Client: The target is an Enterococcus transcobalamin-like C-terminal domain-containing protein, possibly one domain of it: MKKIYWFSLVGCILLLMSGCTTVGSSKEENQQSKTEQTQQKQQTTTIIIQEDGKQLSSKTVSFKTGDNLLTVLKENFAIEEEQGFITSIDGHKQDKQKQKYWTFTIDGKSATKGAKEIVLKKNQQIVFDLAKI

The starting minibinder is: SEEEELKEFIKRMDEIMAEAKSLSQAEFINLRRVLKNDPREFKRFVEENFSGEKITSEELAELFRRFMEERERRQQ

Modelled complex:
């Protein structure tokens, strides 16, 4: 039923001998690559929430390759949206009568696409601002 | 007058944008900024690049995307 126990035992013996030749080197072989691969599925980016240029919150969020911004926003913030058009973040709602809307920048540049069409990249700074337009 | 025509143009754009399902949020926001700050430039672009009598929301989205591409080119 549990095949995991066999793999653990075999893995310890094989990794000590491969790749570095049989000369008995004290150097560790390929152990680092397996540990690093376990953590490479998660990437991070920073999302800052503002109102009228005043920071309300900032989060470093995790995502997988191919994730879009709207999906990751919904996982990390309380989002209300209508067909990809964000109307509220964490209870801070747009106000059509006051002409206040959610806008965002990516690395200081105004977005040209909606959050649903933005594919995340690691180490970005994404700033959402609720402001009069 | 030219000012009355501009006001009517902005009003028509706002009406189309209120019903727009083809504009992304970024396009909606950026078009609002253009209508507030540079309405004559966008009106001229629409007049030069659209010959129909009524602009649909899909046509407005495409006209605005082209407008922004041309502005980006001029800044380079």
């Amino acid at each position: 039923m549990k095949k995991i126990y066999w793999f653990s035992l075999v893995g310890c013996i094989l990794l000590l001998m491969s790749g570095c030749t049989t000369v008995g080197s004290s150097k560790e072989e390929n152990q680092q690559s397996k540990t690093e691969q376990t953590q490479q599925k998660q990437q991070t980016t920073t999302i800052i929430i503002q109102e009228d240029g005043k920071q309300l919150s900032s989060k470093t969020v995790s995502f997988k390759t191919g994730d879009n911004l709207l999906t990751v926003l919904k996982e990390n913030f309380a989002i209300e949206e209508e067909q990809g058009f964000i109307t509220s973040i964490d209870g801070h709602k747009q106000d059509k009568q006051k002409q206040k809307y959610w806008t965002f920048t990516i690395d200081g540049k105004s977005a040209t696409k909606g959050a649903k069409e933005i594919v995340l990249k690691k180490n970005q700074q994404i700033v959402f601002d609720l402001a009069k337009i | 007058s030219e000012e009355e025509e501009l006001k009517e143009f902005i009003k028509r754009m706002d009406e189309i944008m209120a019903e727009a399902k083809s504009l992304s949020q970024a396009e909606f926001i950026n078009l609002r900024r253009v209508l507030k700050n540079d309405p004559r430039e966008f009106k001229r672009f629409v007049e030069e690049n659209f010959s129909g009598e009524k602009i649909t929301s899909e046509e407005l989205a495409e006209l605005f995307r082209r407008f922004m591409e041309e502005r980006e080119r001029r800044q380079q």

Consultant: Nothing here is measured; all structures and effects on binding are computed predictions.

Client: Binder Ser24, in a loop, grazes target Lys113 and Gly114, while Arg33, on helix 2, rests against target Ile133. Does Ser24→Arg with Arg33→Tyr tighten or loosen the complex?

Consultant: It loosens the modelled complex greatly. No reliable pose emerges, and neither mutation can be blamed individually.

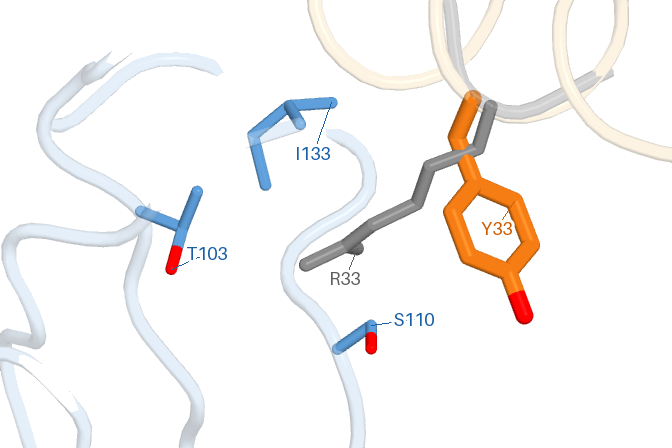
Arg33→Tyr overlaid on the earlier pose, with the old side chain gray, the new orange, and target Thr103, Ser110 and Ile133 blue. These views use one predicted model apiece and draw its polar contacts as dashes; the description keeps to bonds found in a majority of the models.

Client: Phe28, on binder helix 2, lies against target Phe85 and Tyr101. Is Phe28→Leu a gain-of-affinity mutation?

Consultant: No, predicted affinity falls. Leucine keeps Phe85 but loses Tyr101, suggesting it is too small to bridge these rings. Binder Ala26 also leaves target Lys113, though Lys36 gains a hydrogen bond to target Ile133.

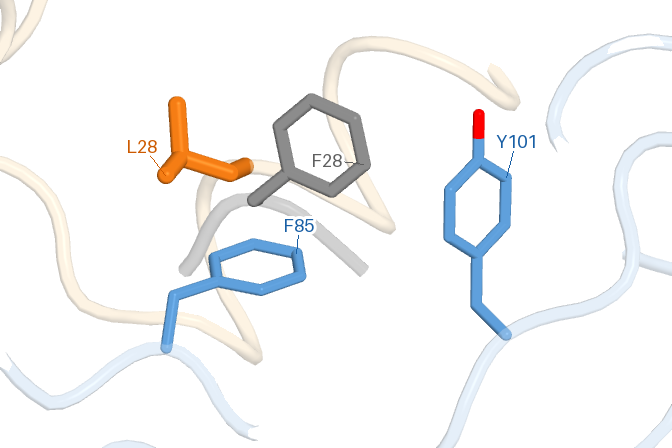
Phe28→Leu beside target Phe85 and Tyr101.

Client: Gln25, on binder helix 2, contacts target Phe85 and Ile86 and hydrogen-bonds to the backbone of Ile86 and Trp102. Does Gln25→Met make the binder less sticky?

Consultant: Yes, far less sticky in the model, with no dependable pose. Methionine has similar reach but lacks the amide that probably anchors glutamine to that backbone.

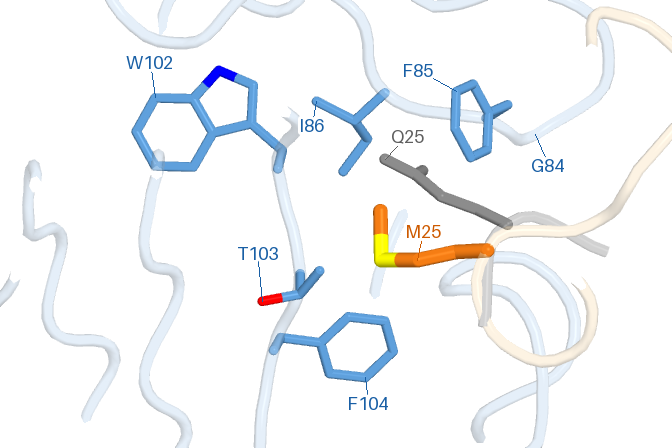
Gln25→Met among target Phe85, Ile86 and Trp102.

Client: I only have budget for mutants that improve binding. Does Gln25→Ala with Phe28→Glu qualify, replacing that amide and the ring against target Phe85 and Tyr101?

Consultant: It doesn't; predicted binding drops sharply, and the binder's placement becomes uncertain. Alanine's side chain cannot hydrogen-bond, and glutamate brings charge to an aromatic patch; either could be responsible.

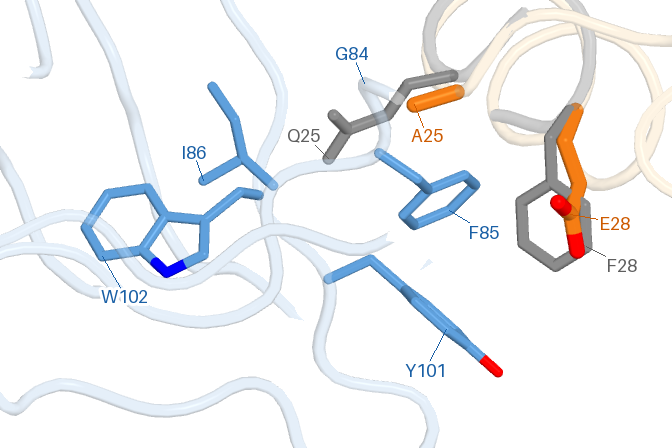
Gln25→Ala and Phe28→Glu overlaid on the earlier pose, near target Phe85, Ile86, Tyr101 and Trp102.

Client: Gln25→Leu puts a branched hydrocarbon where the amide meets target Ile86 and Trp102. Is this a poorer binder than the working design?

Consultant: Yes, it is predicted to be much poorer, without a convincing pose. Hydrophobic bulk apparently cannot replace the hydrogen bonds.

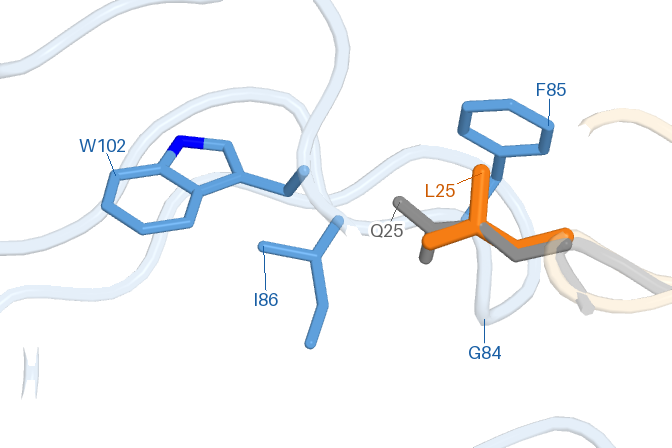
Gln25→Leu overlaid on the earlier pose, near target Phe85, Ile86 and Trp102.

Client: Ile29, on binder helix 2, nestles against target Tyr101, Thr103 and Ile133. Would Ile29→Met make binding worse or better?

Consultant: Worse, the model says. Methionine retains only Thr103, and binder Arg32 loses target Tyr101. Compact, branched isoleucine probably fills this space better than a flexible chain.

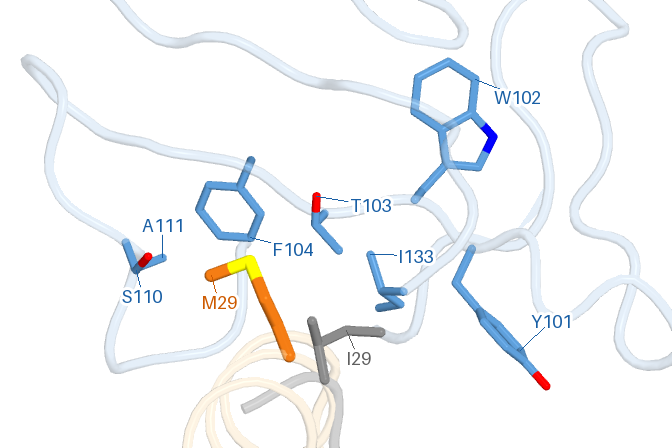
Ile29→Met among target Tyr101, Thr103 and Ile133.

Client: Does Arg33→Asn, shortening the binder side chain that leans on target Ile133, tighten or loosen the complex?

Consultant: It loosens the computed complex. Asparagine makes no lasting contact, probably because it cannot reach.

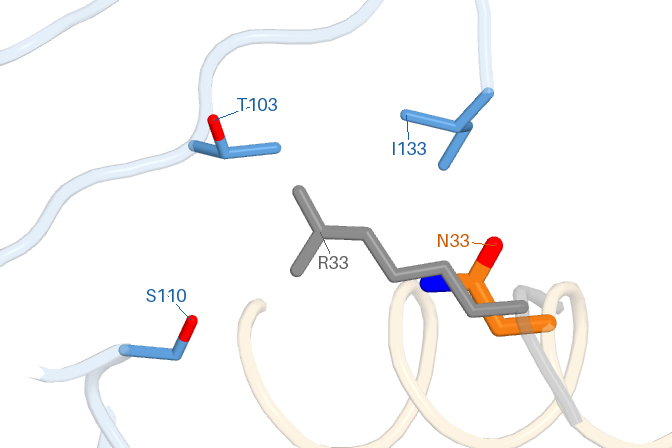
Arg33→Asn near target Thr103, Ser110 and Ile133.

Client: On binder helix 2, Ala26 touches the target loop at Ala111, Thr112 and Lys113, while Lys36 has no steady partner. Does Ala26→Ser with Lys36→Phe gain affinity?

Consultant: No, expected affinity declines. Serine hydrogen-bonds to the Ala111 backbone and touches Thr112, and phenylalanine meets target Gln99. However, the Lys113 contact disappears and binder Gln25 stops packing against target Ile86, perhaps outweighing those gains.

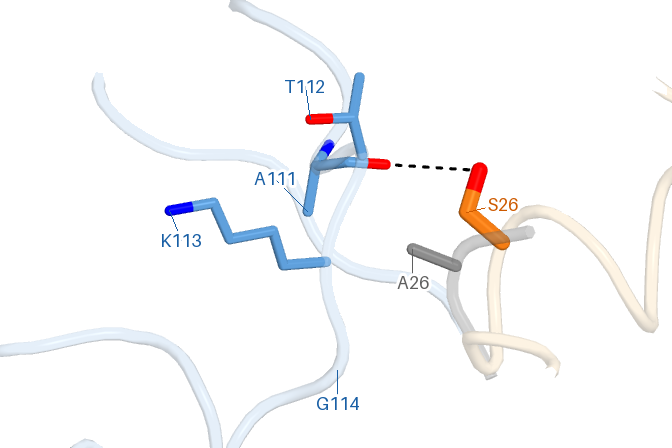
Ala26→Ser beside target Ala111, Thr112 and Lys113.

Client: Lys21, in the binder's loop, makes no persistent target contact. Is the Lys21→Thr mutant less sticky?

Consultant: No, about equally sticky by prediction. Threonine finds no partner either, which likely explains it. The starting sequence remains the working design.

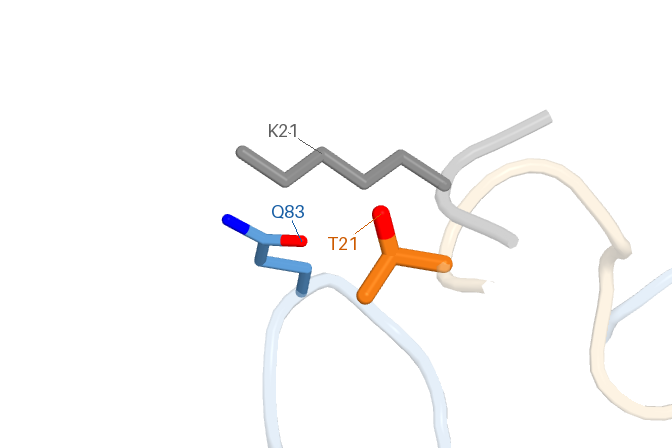
Lys21→Thr near target Gln83.

Client: Ala26→Gly removes the binder's methyl group beside target Ala111, Thr112 and Lys113. Does it qualify for my budget?

Consultant: It qualifies; predicted binding rises, and this becomes the working design. Glycine forms a backbone-to-backbone hydrogen bond with Lys113, binder Ser24 settles against that same lysine, and binder Arg33 hydrogen-bonds to target Ser110. Removing the methyl probably lets the backbones approach more closely.

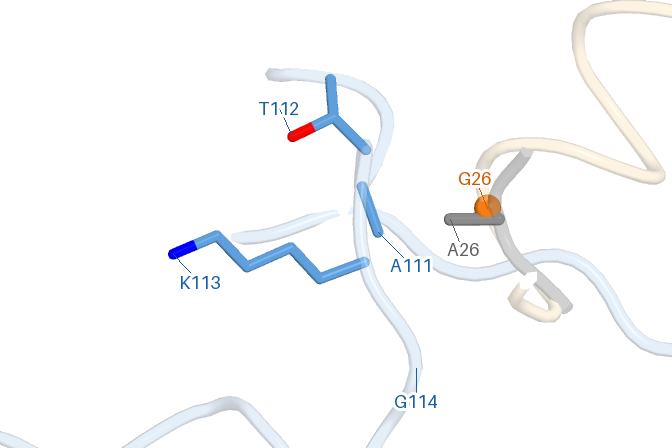
Ala26→Gly beside target Ala111, Thr112, Lys113 and Gly114.

Client: Binder Ala18, on helix 1, brushes target Lys96, and Glu27, on helix 2, brushes target Thr112. Is Ala18→Asp with Glu27→His poorer than the working design?

Consultant: Yes, far poorer in the prediction. Aspartate has no stable contact, and histidine only skims Thr112. Binder Gly26, Asn30 and Arg32 lose hydrogen bonds to the backbone of target Lys113, Ala111 and Ile133, respectively, although Lys36 gains one to Ile133. Why such peripheral mutations do this is unclear.

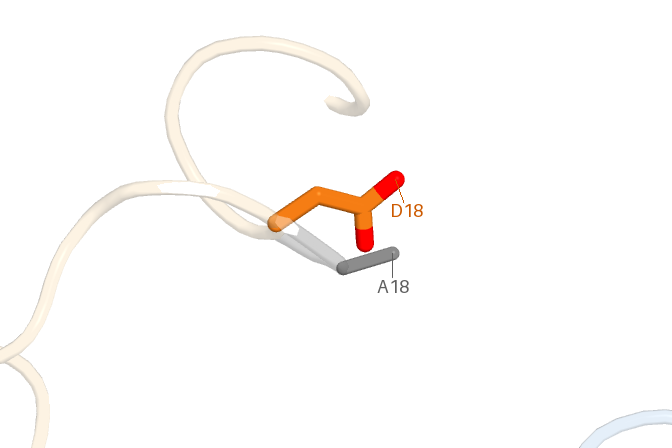
Ala18→Asp, with no target residue close enough to draw.

Client: Binder Phe28 and Ile29 together cover target Phe85, Tyr101, Thr103 and Ile133. Would Phe28→Met with Ile29→Met be worse or better?

Consultant: Much worse for predicted binding, with no trustworthy pose. Both positions stay hydrophobic, so shape seems to matter too.

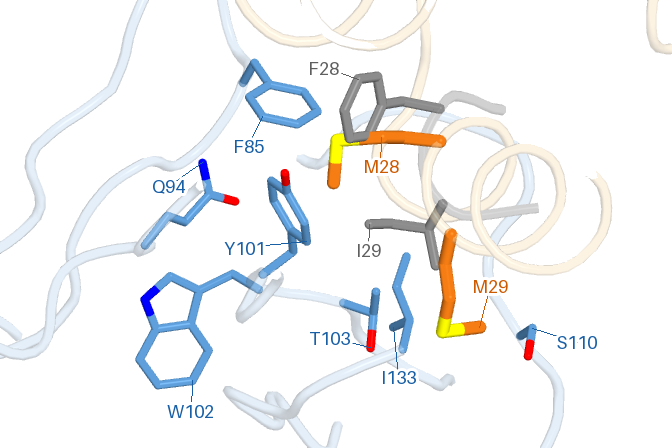
Phe28→Met and Ile29→Met among target Phe85, Tyr101, Thr103 and Ile133.

Client: Glu8, on binder helix 1, has no regular target partner. Does Glu8→Arg tighten or loosen the complex?

Consultant: Neither; the modelled complex is about as tight, and the mutation is not kept. Arginine also stays clear, so the charge reversal is probably too remote to matter.

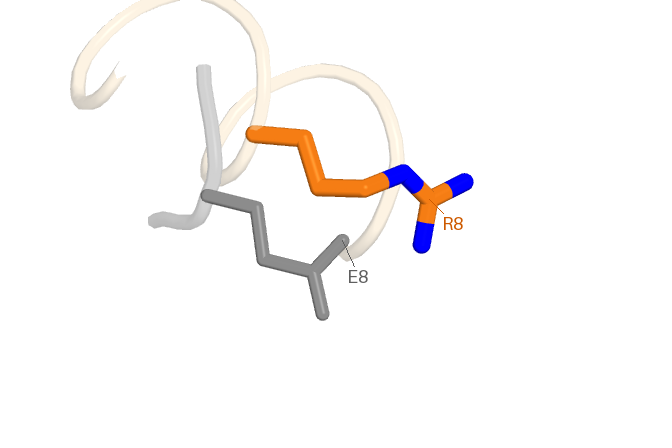
Glu8→Arg, with no target residue close enough to draw.

Client: With Gly26 in place, binder Gln25 still bonds to target Ile86 and Trp102. Is Gln25→Leu a gain-of-affinity mutation here?

Consultant: No, computed affinity falls steeply, again without a reliable pose. Glycine's added bond apparently cannot compensate for the missing amide.

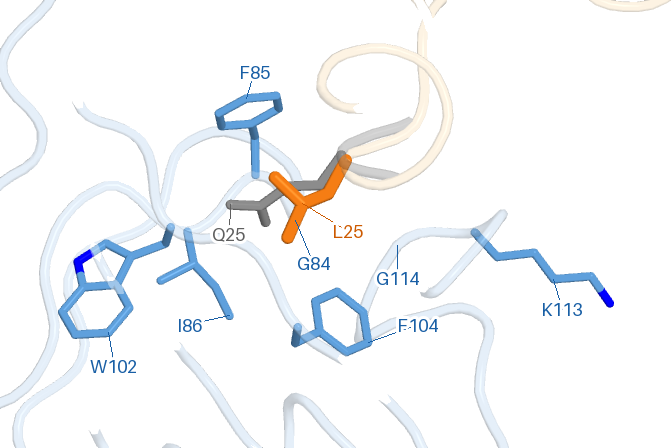
Gln25→Leu overlaid on the earlier pose, near target Phe85, Ile86 and Trp102.

Client: On binder helix 2, Arg32 lies against target Tyr101 and Ile133 and bonds to the latter's backbone, while Arg33 bonds to target Ser110. Is Arg32→Tyr with Arg33→Gly less sticky?

Consultant: Yes, much less, as modelled. Tyrosine touches Ile133 and hydrogen-bonds to target Gln99, but glycine contacts nothing. The arginines' bonds vanish, as do those of binder Gly26 and Asn30. Glycine may also weaken the helix here, though the mutations' effects cannot be separated.

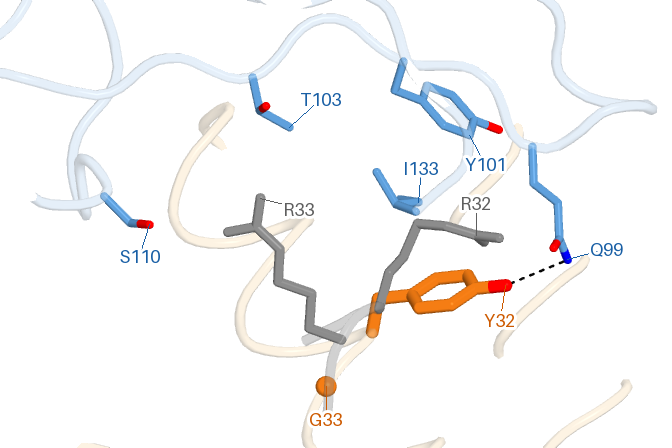
Arg32→Tyr and Arg33→Gly near target Gln99, Tyr101, Ser110 and Ile133.

Client: Gln25→Tyr offers a ring and hydroxyl in place of the amide bonded to target Ile86 and Trp102. Does it earn a place in my budget?

Consultant: It doesn't; predicted binding plunges. Tyrosine touches target Phe85, Thr103, Phe104, Lys113 and Gly114, bonding to the Phe104 backbone. But the pose shifts, separating binder Gly26 from target Lys113 and binder Ile29 from target Tyr101. The ring seemingly fits only by displacing the binder.

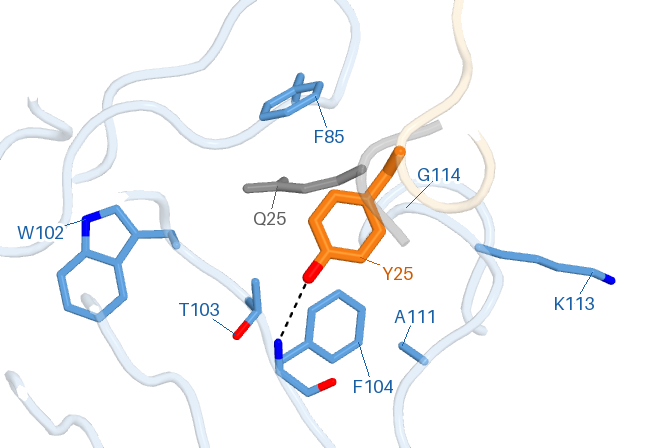
Gln25→Tyr among target Phe85, Thr103, Phe104 and Lys113.

Client: Phe28→Tyr adds a hydroxyl to the binder ring against target Phe85 and Tyr101. Is this mutant a poorer binder than the working design?

Consultant: Yes, far poorer by prediction. The ring keeps its partners, yet binder Gly26, Asn30 and Arg32 lose their bonds to the target backbone. Accommodating the hydroxyl may nudge the helix out of alignment.

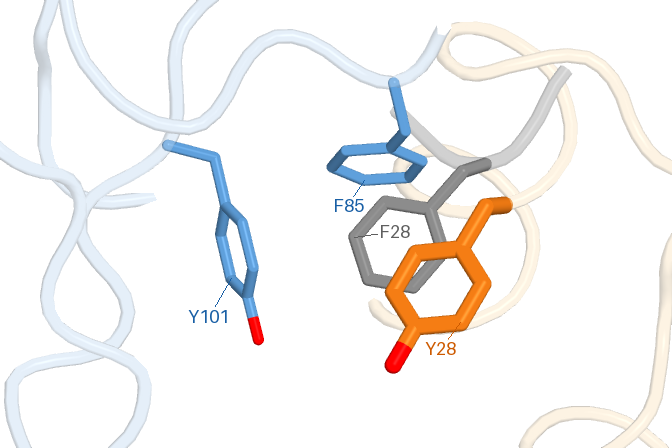
Phe28→Tyr beside target Phe85 and Tyr101.

Client: On binder helix 1, Asp14 has no steady target contact and Ala18 grazes target Lys96. Would Asp14→Leu with Ala18→Asp make binding worse or better?

Consultant: Better, the model predicts, and both join the working design. Leucine makes no lasting contact, aspartate only skims target Lys96 and Tyr101, and binder Arg32 gains a hydrogen bond to target Gln99. Aspartate might attract Lys96, or leucine might stabilize the helix. Neither is isolated, and Ala18→Asp fares badly alongside Glu27→His, so the cause remains uncertain.

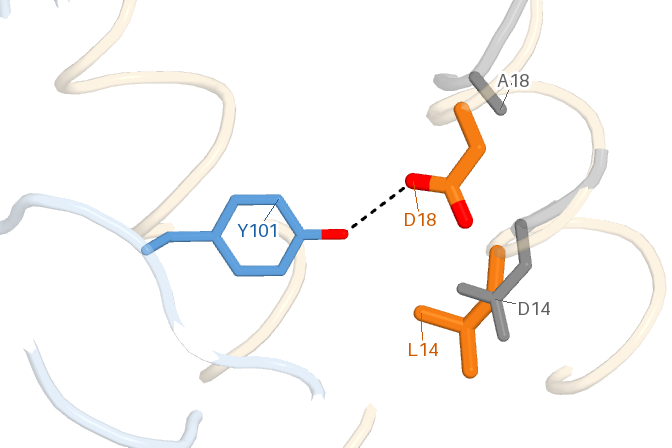
Asp14→Leu and Ala18→Asp, with target Tyr101.

Client: Which design is best overall?

Consultant: The one carrying Asp14→Leu, Ala18→Asp and Ala26→Gly. It is predicted to bind far better than the start, with a confidently modelled interface: SEEEELKEFIKRMLEIMDEAKSLSQGEFINLRRVLKNDPREFKRFVEENFSGEKITSEELAELFRRFMEERERRQQ

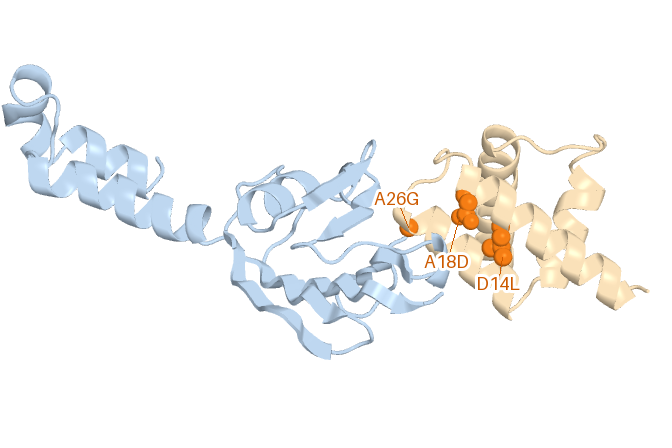
The final complex, with the target pale blue, the binder pale orange and the mutated side chains as orange spheres.

Client: What does this target want from a binder?

Consultant: The predictions favor a helix that hydrogen-bonds to exposed target backbone while covering target Phe85 and Tyr101. On the binder, that means Gln25's amide for target Ile86 and Trp102, tiny Gly26 against target Lys113, and Asn30's amide for target Ala111. Phe28 supplies a plain aromatic ring and Ile29 a branched hydrophobic group. Long, polar Arg32 reaches target Gln99, Tyr101 and Ile133, and Arg33 reaches target Ser110.

Binder positions 8 and 21 tolerate the mutations tried. The predictions disfavor hydrophobic or bulky replacements for Gln25, leucine or tyrosine at 28, methionine at 29 and a short side chain at 33. Avoid buying new contacts at the cost of the hydrogen bonds to the target's backbone.